A tryptophan sits in the last strand of LexA, the SOS-response repressor of Candidatus Atelocyanobacterium thalassa, and that strand is the centre of our site.

The target sequence, possibly a single domain: MELLTSAQQELYDWLVQYINENQYAPSIRQMMIAMNLRSPAPVQSRLERLRNKGYITWTEGKARTIRILNSEPKGIPIIGTIEADGIIKLFDGIKYRVDFCYLSYVENAWGLVVSDKITNNDSIIANDIAIMRPFEENEILKKDQVIAAKIEKHEIILKRYSRWGNMAMLKSINSDYQLLKIEPNQLKIEGVLIGIWKKL

The starting minibinder: NPILDRLIRLARRLRRRARREGDDEYVAKRNRMLRKLRALLRRVDNNTDPDIEFSVLVYHPGGLPNDVEVIIRRRPRR

In silico complex, binder last:
Amino acid sequence: MELLTSAQQELYDWLVQYINENQYAPSIRQMMIAMNLRSPAPVQSRLERLRNKGYITWTEGKARTIRILNSEPKGIPIIGTIEADGIIKLFDGIKYRVDFCYLSYVENAWGLVVSDKITNNDSIIANDIAIMRPFEENEILKKDQVIAAKIEKHEIILKRYSRWGNMAMLKSINSDYQLLKIEPNQLKIEGVLIGIWKKL
Amino acid sequence: NPILDRLIRLARRLRRRARREGDDEYVAKRNRMLRKLRALLRRVDNNTDPDIEFSVLVYHPGGLPNDVEVIIRRRPRR
Repeated sequence: MELLTSAQQELYDWLVQYINENQYAPSIRQMMIAMNLRSPAPVQSRLERLRNKGYITWTEGKARTIRILNSEPKGIPIIGTIEADGIIKLFDGIKYRVDFCYLSYVENAWGLVVSDKITNNDSIIANDIAIMRPFEENEILKKDQVIAAKIEKHEIILKRYSRWGNMAMLKSINSDYQLLKIEPNQLKIEGVLIGIWKKL
Repeated sequence: NPILDRLIRLARRLRRRARREGDDEYVAKRNRMLRKLRALLRRVDNNTDPDIEFSVLVYHPGGLPNDVEVIIRRRPRR
């Protein structure tokens, strides 16, 4: 699905909320007021862009017929836990979803619950949710980015990534220093950490 | 709030490190992060409404905390 501009995203988010709360579509005038616009032209333009990008549709010539396409369950799927030494254990499917609001634009993001077995990290602690994005093929990672690493037939493990020449260097996310140097073709990156959610 | 206290201490520690290394951009990021966290701590301490949920999203673009987004929600009612 194509990315939305800031203005398109604002209208889309408002539409989803409005239709969910009211169980009917808004009028053009209601959208104008919500977006603080003085005329229908920018609303119509944003709606057309949203339709062309596959986010919404409507019935031509009939008012209040906007429908949200592919109204998926909201939130980032929580699919596993981070256990001792950063080892990832996957659930049998999606256990639940959490809506973080600020990451709704990240395609195919997924989450892991940090278990109470993580004890040696100041920034990643029990009950946090680690939020991952997919690794893009041939992406160049920055030094010390945290990845979900799969090495051959071993378990998937969170590691800090760096490069040494043409080799990958993987360090533990815990305070202990364990360094693994491997060929890039032996490493499959299942995800890249983008954030940690902390309930207060 | 122990989670916010821990984050504030971590951000201060990372700021001291950035100052020693002369990384002005990173110092600025830590100052911004600290302002948001301290403001959030005051809101949490002053809140009396049990239906208000507070959380924080900590961004890790380079493996270290870089910024935060504050999330404040009211639990839906039926």

The binder pairs its first strand with the target strand bearing W197, while its helices gather around the target's terminal L200. Every change is to the binder, and residues numbered above 78 are the target's. The best design so far is our template. However plausible they look, all structures and binding effects here are computed, not measured.

## Positions 7, 54 and 73

What follows from L7I, F54H and R73M together? L7 rests on K198, F54 packs and pairs backbones with L200, and R73 hydrogen-bonds to the D99 backbone. The variant is far less likely to bind, by the model. No reliable pose emerges, so we cannot assign blame.

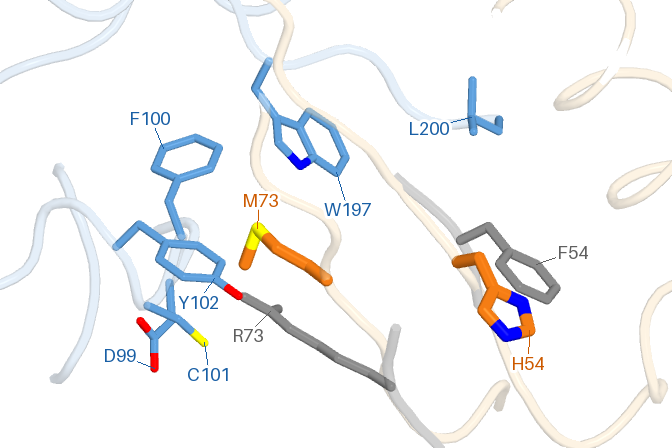
R73M and F54H near target D99, W197 and L200, with old side chains gray, new ones orange and target residues blue. Only one of the repeated predictions is pictured each time, with dashes for its possible hydrogen bonds; the text counts only contacts that most of the models share.

## Positions 13, 40 and 54

What about R13H, L40F and F54L? R13 forms a salt bridge with D122, and the other two press on L200. This trio is predicted to destabilize the complex greatly. Its placement is uncertain, though mostly neutral histidine would presumably weaken the salt bridge.

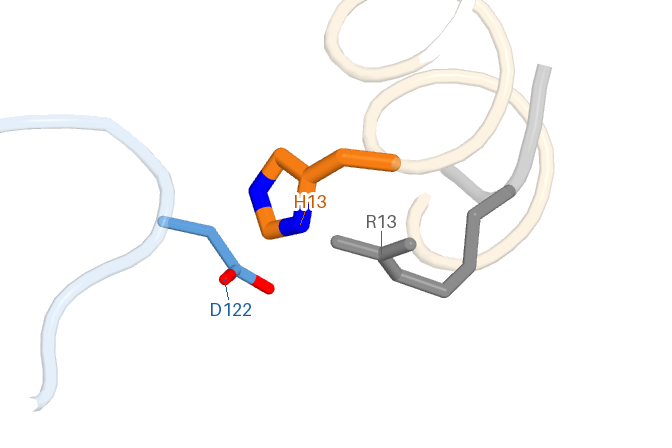
R13H beside target D122.

## Position 61

How does P61S fare? The proline ends the first strand, its backbone hydrogen-bonded to Q145. By the model, binding becomes more likely, and this is our new template. S61 hydrogen-bonds to K142, and binder Y59 settles against L103. A flexible, polar residue probably suits this lysine-bearing loop.

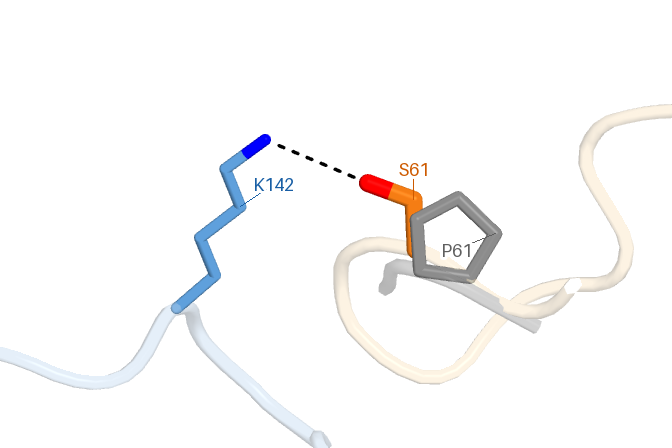
P61S beside target K142.

## Positions 44, 59 and 71

Suppose we make V44L, Y59S and I71W? V44 grazes L200, Y59 leans on L103, and I71 brushes F100, C101 and W197. The model predicts a large destabilization. L44 reaches L200 and W71 meets C101 and Y102, but position 59 loses L103 and binder S55 loses its hydrogen bond to W197. Those losses may outweigh the added bulk.

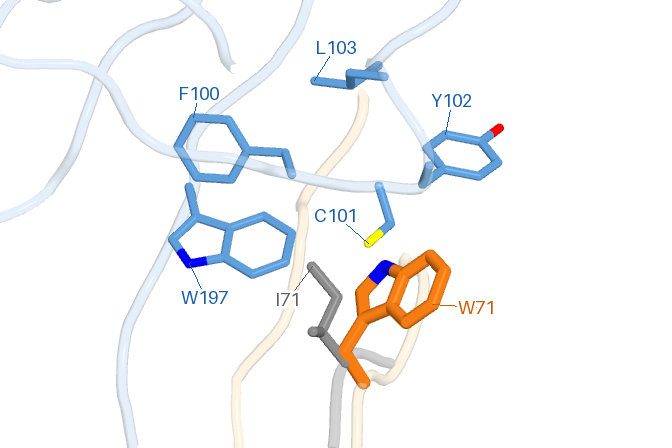
I71W near target C101, Y102 and W197.

## Position 1

Does N1Q matter? The asparagine only skims L200. Predicted stability is about the same, so the template stays. The longer Q1 reaches L200, and binder V56 shifts from K198 to L200, apparently for no net gain.

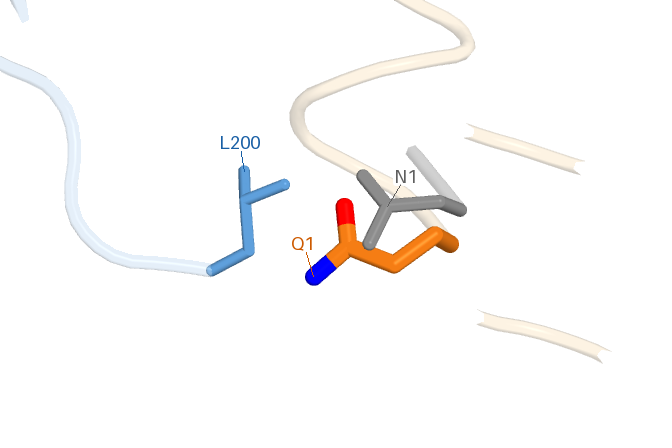
N1Q beside target L200.

## Position 40

And L40F alone, where the second helix meets L200? The design is about as likely to bind as before, by the model, and we keep leucine. F40 also packs on L200, suggesting that either hydrophobic shape serves.

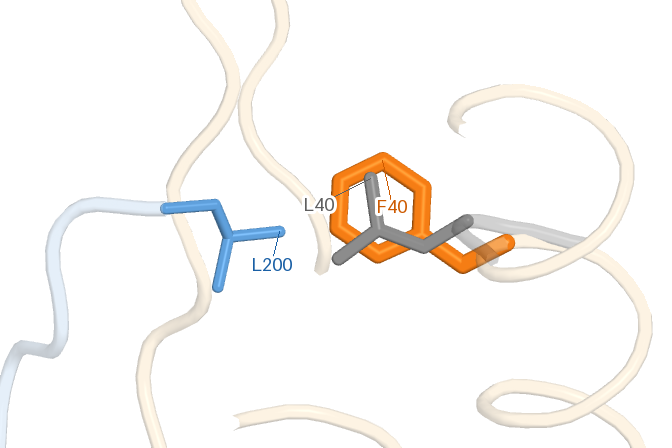
L40F beside target L200.

## Positions 1, 13 and 62

Where do N1L, R13H and G62E take us? N1 grazes L200, R13 pairs with D122, and G62 lightly touches K142 through Q145. Together they are predicted to destabilize the complex. L1 and H13 find no lasting partner, and E62 lies against K142 while the S61 hydrogen bond disappears. Losing that bond and the salt bridge plausibly costs more than E62 returns.

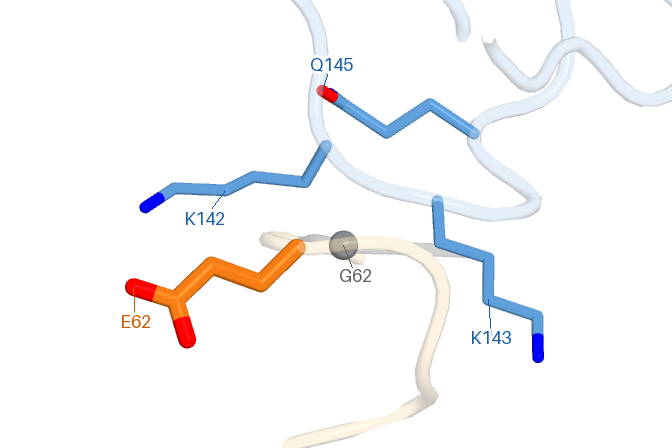
G62E near target K142, K143 and Q145.

## Positions 57, 60 and 73

What comes of L57E, H60F and R73P? L57 covers L103 and W197, H60 touches L193 and I196 while pairing with I194, and R73 bonds to D99. Binding is less likely, by the model. F60 adds S123 and G195, but E57 trades W197 for Y102, and P73 lets go of D99. A carboxylate among hydrophobic side chains is one likely burden.

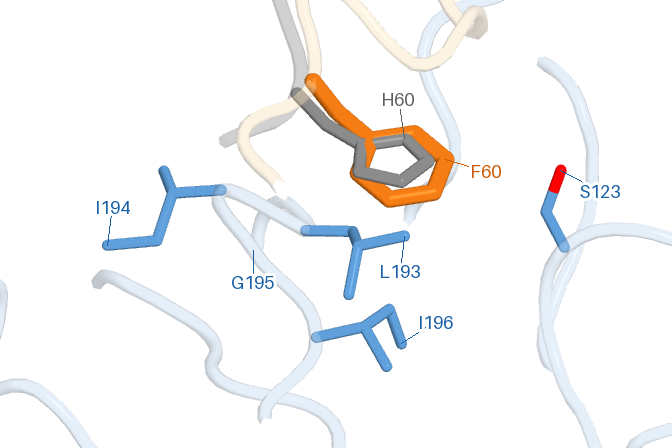
H60F near target S123, L193 and I196.

## Position 58

What does V58Q do? The valine pairs backbones with I196 and rests on K198. A less stable complex is predicted. Q58 keeps the pairing, packs on I196 and hydrogen-bonds to S123, but leaves K198. Perhaps the new bond cannot repay the loss of a hydrophobic residue well suited to strands.

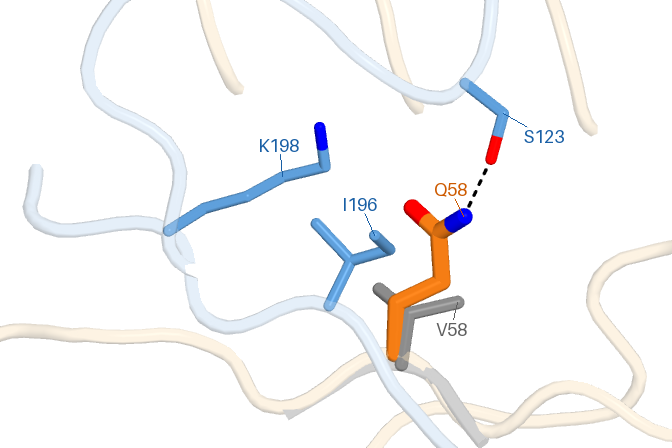
V58Q among target S123, I196 and K198.

## Position 4

How about L4H, where the first helix lies against L200? By the model, this design is less likely to bind. H4 makes no lasting contact, and binder I3 and L7 slip off K198 as the helix's contacts rearrange. Leucine probably helps seat that helix.

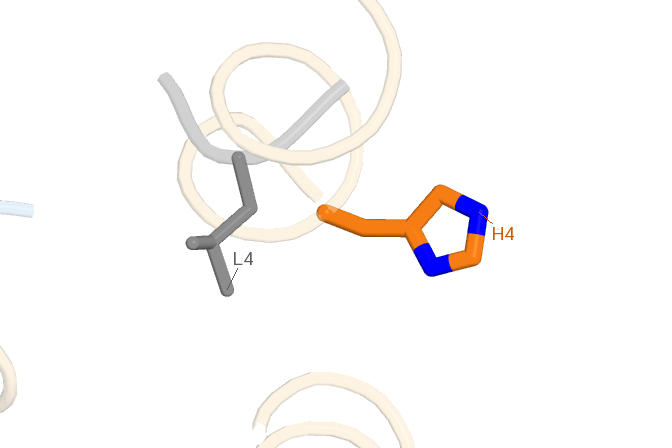
The binder's L4H change in close-up.

## Positions 1, 60 and 66

What if we combine N1Q, H60W and N66Q? N1 skims L200, H60 sits on L193 and I196, and N66 has no steady partner. The set is predicted to stabilize the complex and becomes the template. W60 adds S123, V146 and I194 to its packing, and binder G62 gains backbone bonds to Q145 and V146. Since N1Q alone was neutral and Q66 stays unengaged, the broad indole is the likeliest contributor, though it is not isolated here.

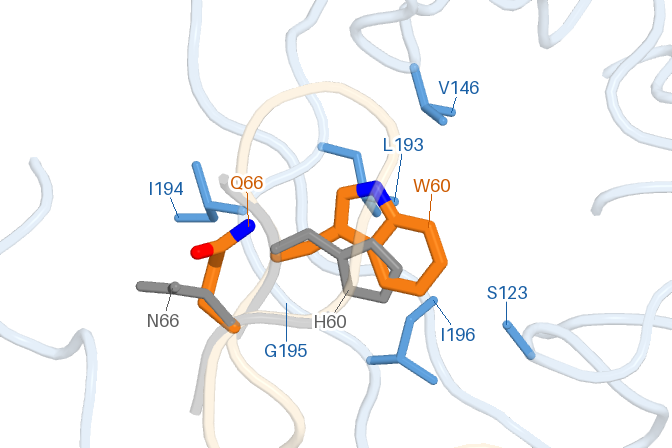
H60W and N66Q, with target S123, V146, L193 and I196.

## Positions 4, 69 and 73

Now, what of L4P, E69D and R73K? L4 touches L200, E69 lies on Y102, and R73 bonds to D99. The model makes binding less likely. D69 keeps Y102, but P4 loses L200 and K73 barely reaches D99. Although binder R6 gains a salt bridge to D128, proline may unsettle the helix, whose I3 and L7 again leave K198.

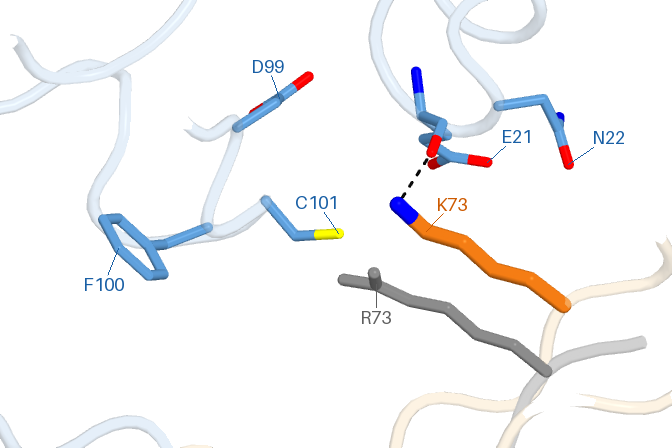
R73K near target E21 and D99.

## Positions 1, 69 and 70

How do Q1S, E69A and V70T play out? Q1 packs on L200, E69 rests on Y102, and V70 just brushes that tyrosine. A more stable complex is predicted, and all three enter the template. S1 largely withdraws, A69 retains Y102, and T70 makes a backbone hydrogen bond to it. The second strand may sit better, but no single change can claim the credit.

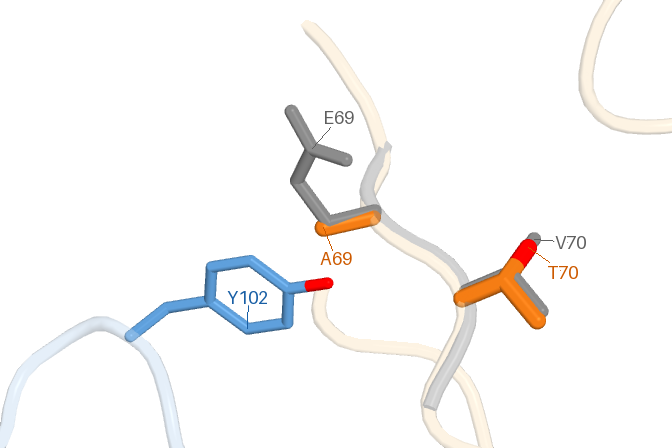
V70T and E69A beside target Y102.

## Positions 33, 54 and 57

What happens with M33A, F54Y and L57F? M33 has no steady target contact, F54 holds L200, and L57 nestles among Y102, L103, G195 and W197. The result is much less likely to bind, by the model. Y54 keeps L200, F57 exchanges Y102 for I131 and I196, and the first helix loses K198. Crowding or a loosened binder core could be responsible, but the contacts do not settle it.

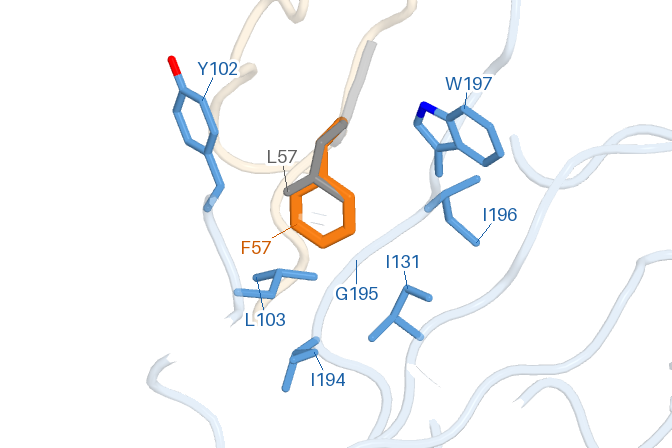
L57F among target Y102, L103, I131 and W197.

## Positions 13, 57 and 73

And R13M, L57V and R73M? The arginines form salt bridges with D122 and D99, while L57 occupies the patch beside W197. These changes are predicted to destabilize the complex severely. Neither methionine engages the target, and V57 keeps only L103 and W197. Lost charge pairing and thinner packing probably add up.

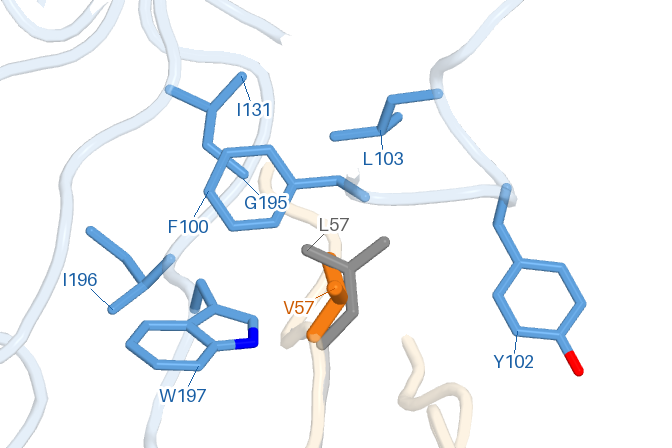
L57V near target Y102, L103 and W197.

## Positions 3, 55 and 56

What do I3V, S55Y and V56W bring? I3 touches K198 and L200, S55 hydrogen-bonds to W197, and V56 pairs with K198. By the model, binding is far less likely. No dependable pose remains; two large rings may simply obstruct the strand pairing.

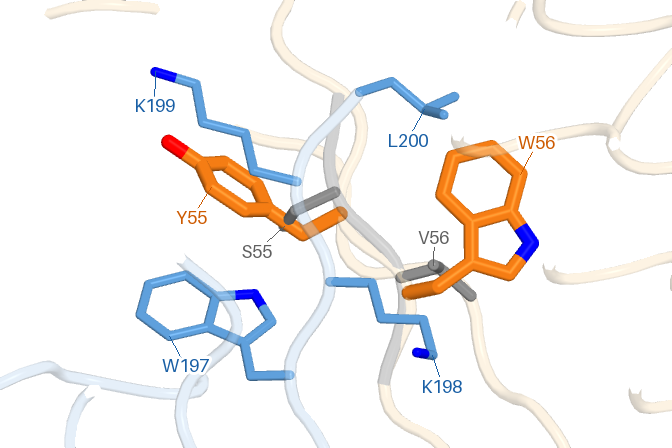
V56W and S55Y near target W197, K198 and L200.

## Positions 6, 40 and 56

Where do R6F, L40K and V56E leave us? R6 rests on I125, L40 on L200 and V56 on K198. The prediction is a sharp destabilization. The binder cannot be placed with confidence, possibly because two charges now intrude on hydrophobic packing.

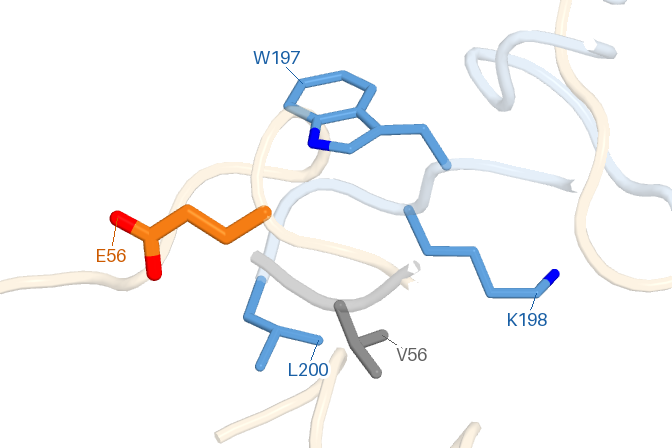
V56E near target W197, K198 and L200.

## Position 60

What is the effect of W60L? The tryptophan spans S123, V146, L193 and I194. This change is predicted to destabilize the complex. L60 keeps the backbone pairing and touches L193, G195 and I196, but gives up S123 and V146, while binder G63 loses its bond to D144. The larger ring seems to support the neighbouring loop as well as cover the target.

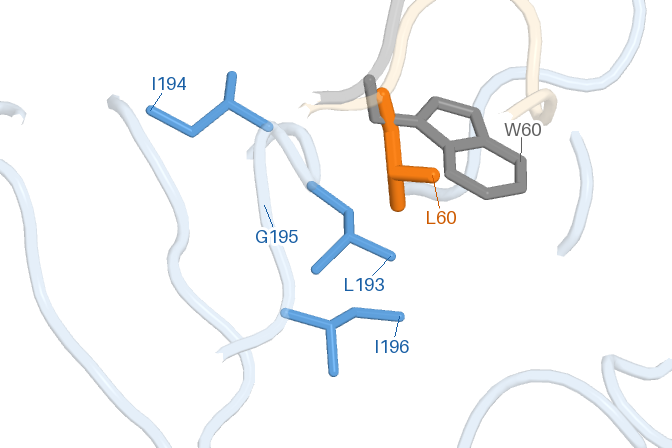
W60L near target L193, I194 and I196.

## What the target asks for

The best design comes from the round combining Q1S, E69A and V70T, and it retains P61S, H60W and N66Q. By the model, it is far more likely to bind than the start.

Its sequence: SPILDRLIRLARRLRRRARREGDDEYVAKRNRMLRKLRALLRRVDNNTDPDIEFSVLVYWSGGLPQDVATIIRRRPRR

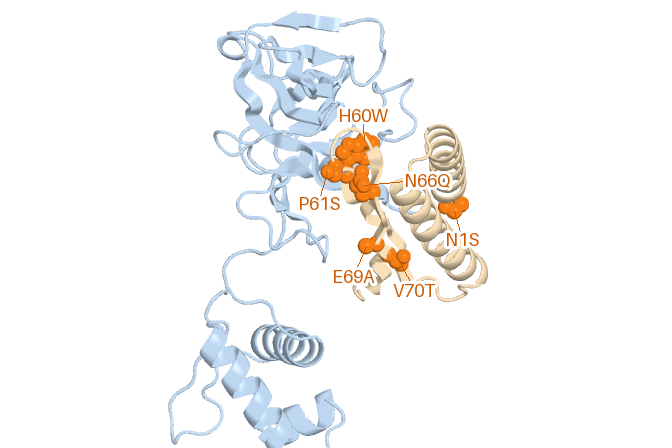
The whole complex, with the target pale blue, the binder pale orange and side chains that differ from the start as orange spheres.

The predictions favor a binder strand whose positions 54, 56, 58 and 60 pair backbones with target L200, K198, I196 and I194. They favor hydrophobic valine at 58, broad tryptophan at 60 and small, polar serine at 61. Around target L200, they favor leucine at 4 and accept leucine or phenylalanine at 40.

Other preferences are less certain because they rest on combined changes: F54 and V56 along the strand, S55 and L57 against target W197, Y59 on L103, A69 and T70 beside Y102, and arginines at 13 and 73 facing D122 and D99. The predictions argue against charges in the hydrophobic patches, bulky rings at 55 through 57, and giving up either arginine. An extra contact is not in itself a reason to expect tighter binding.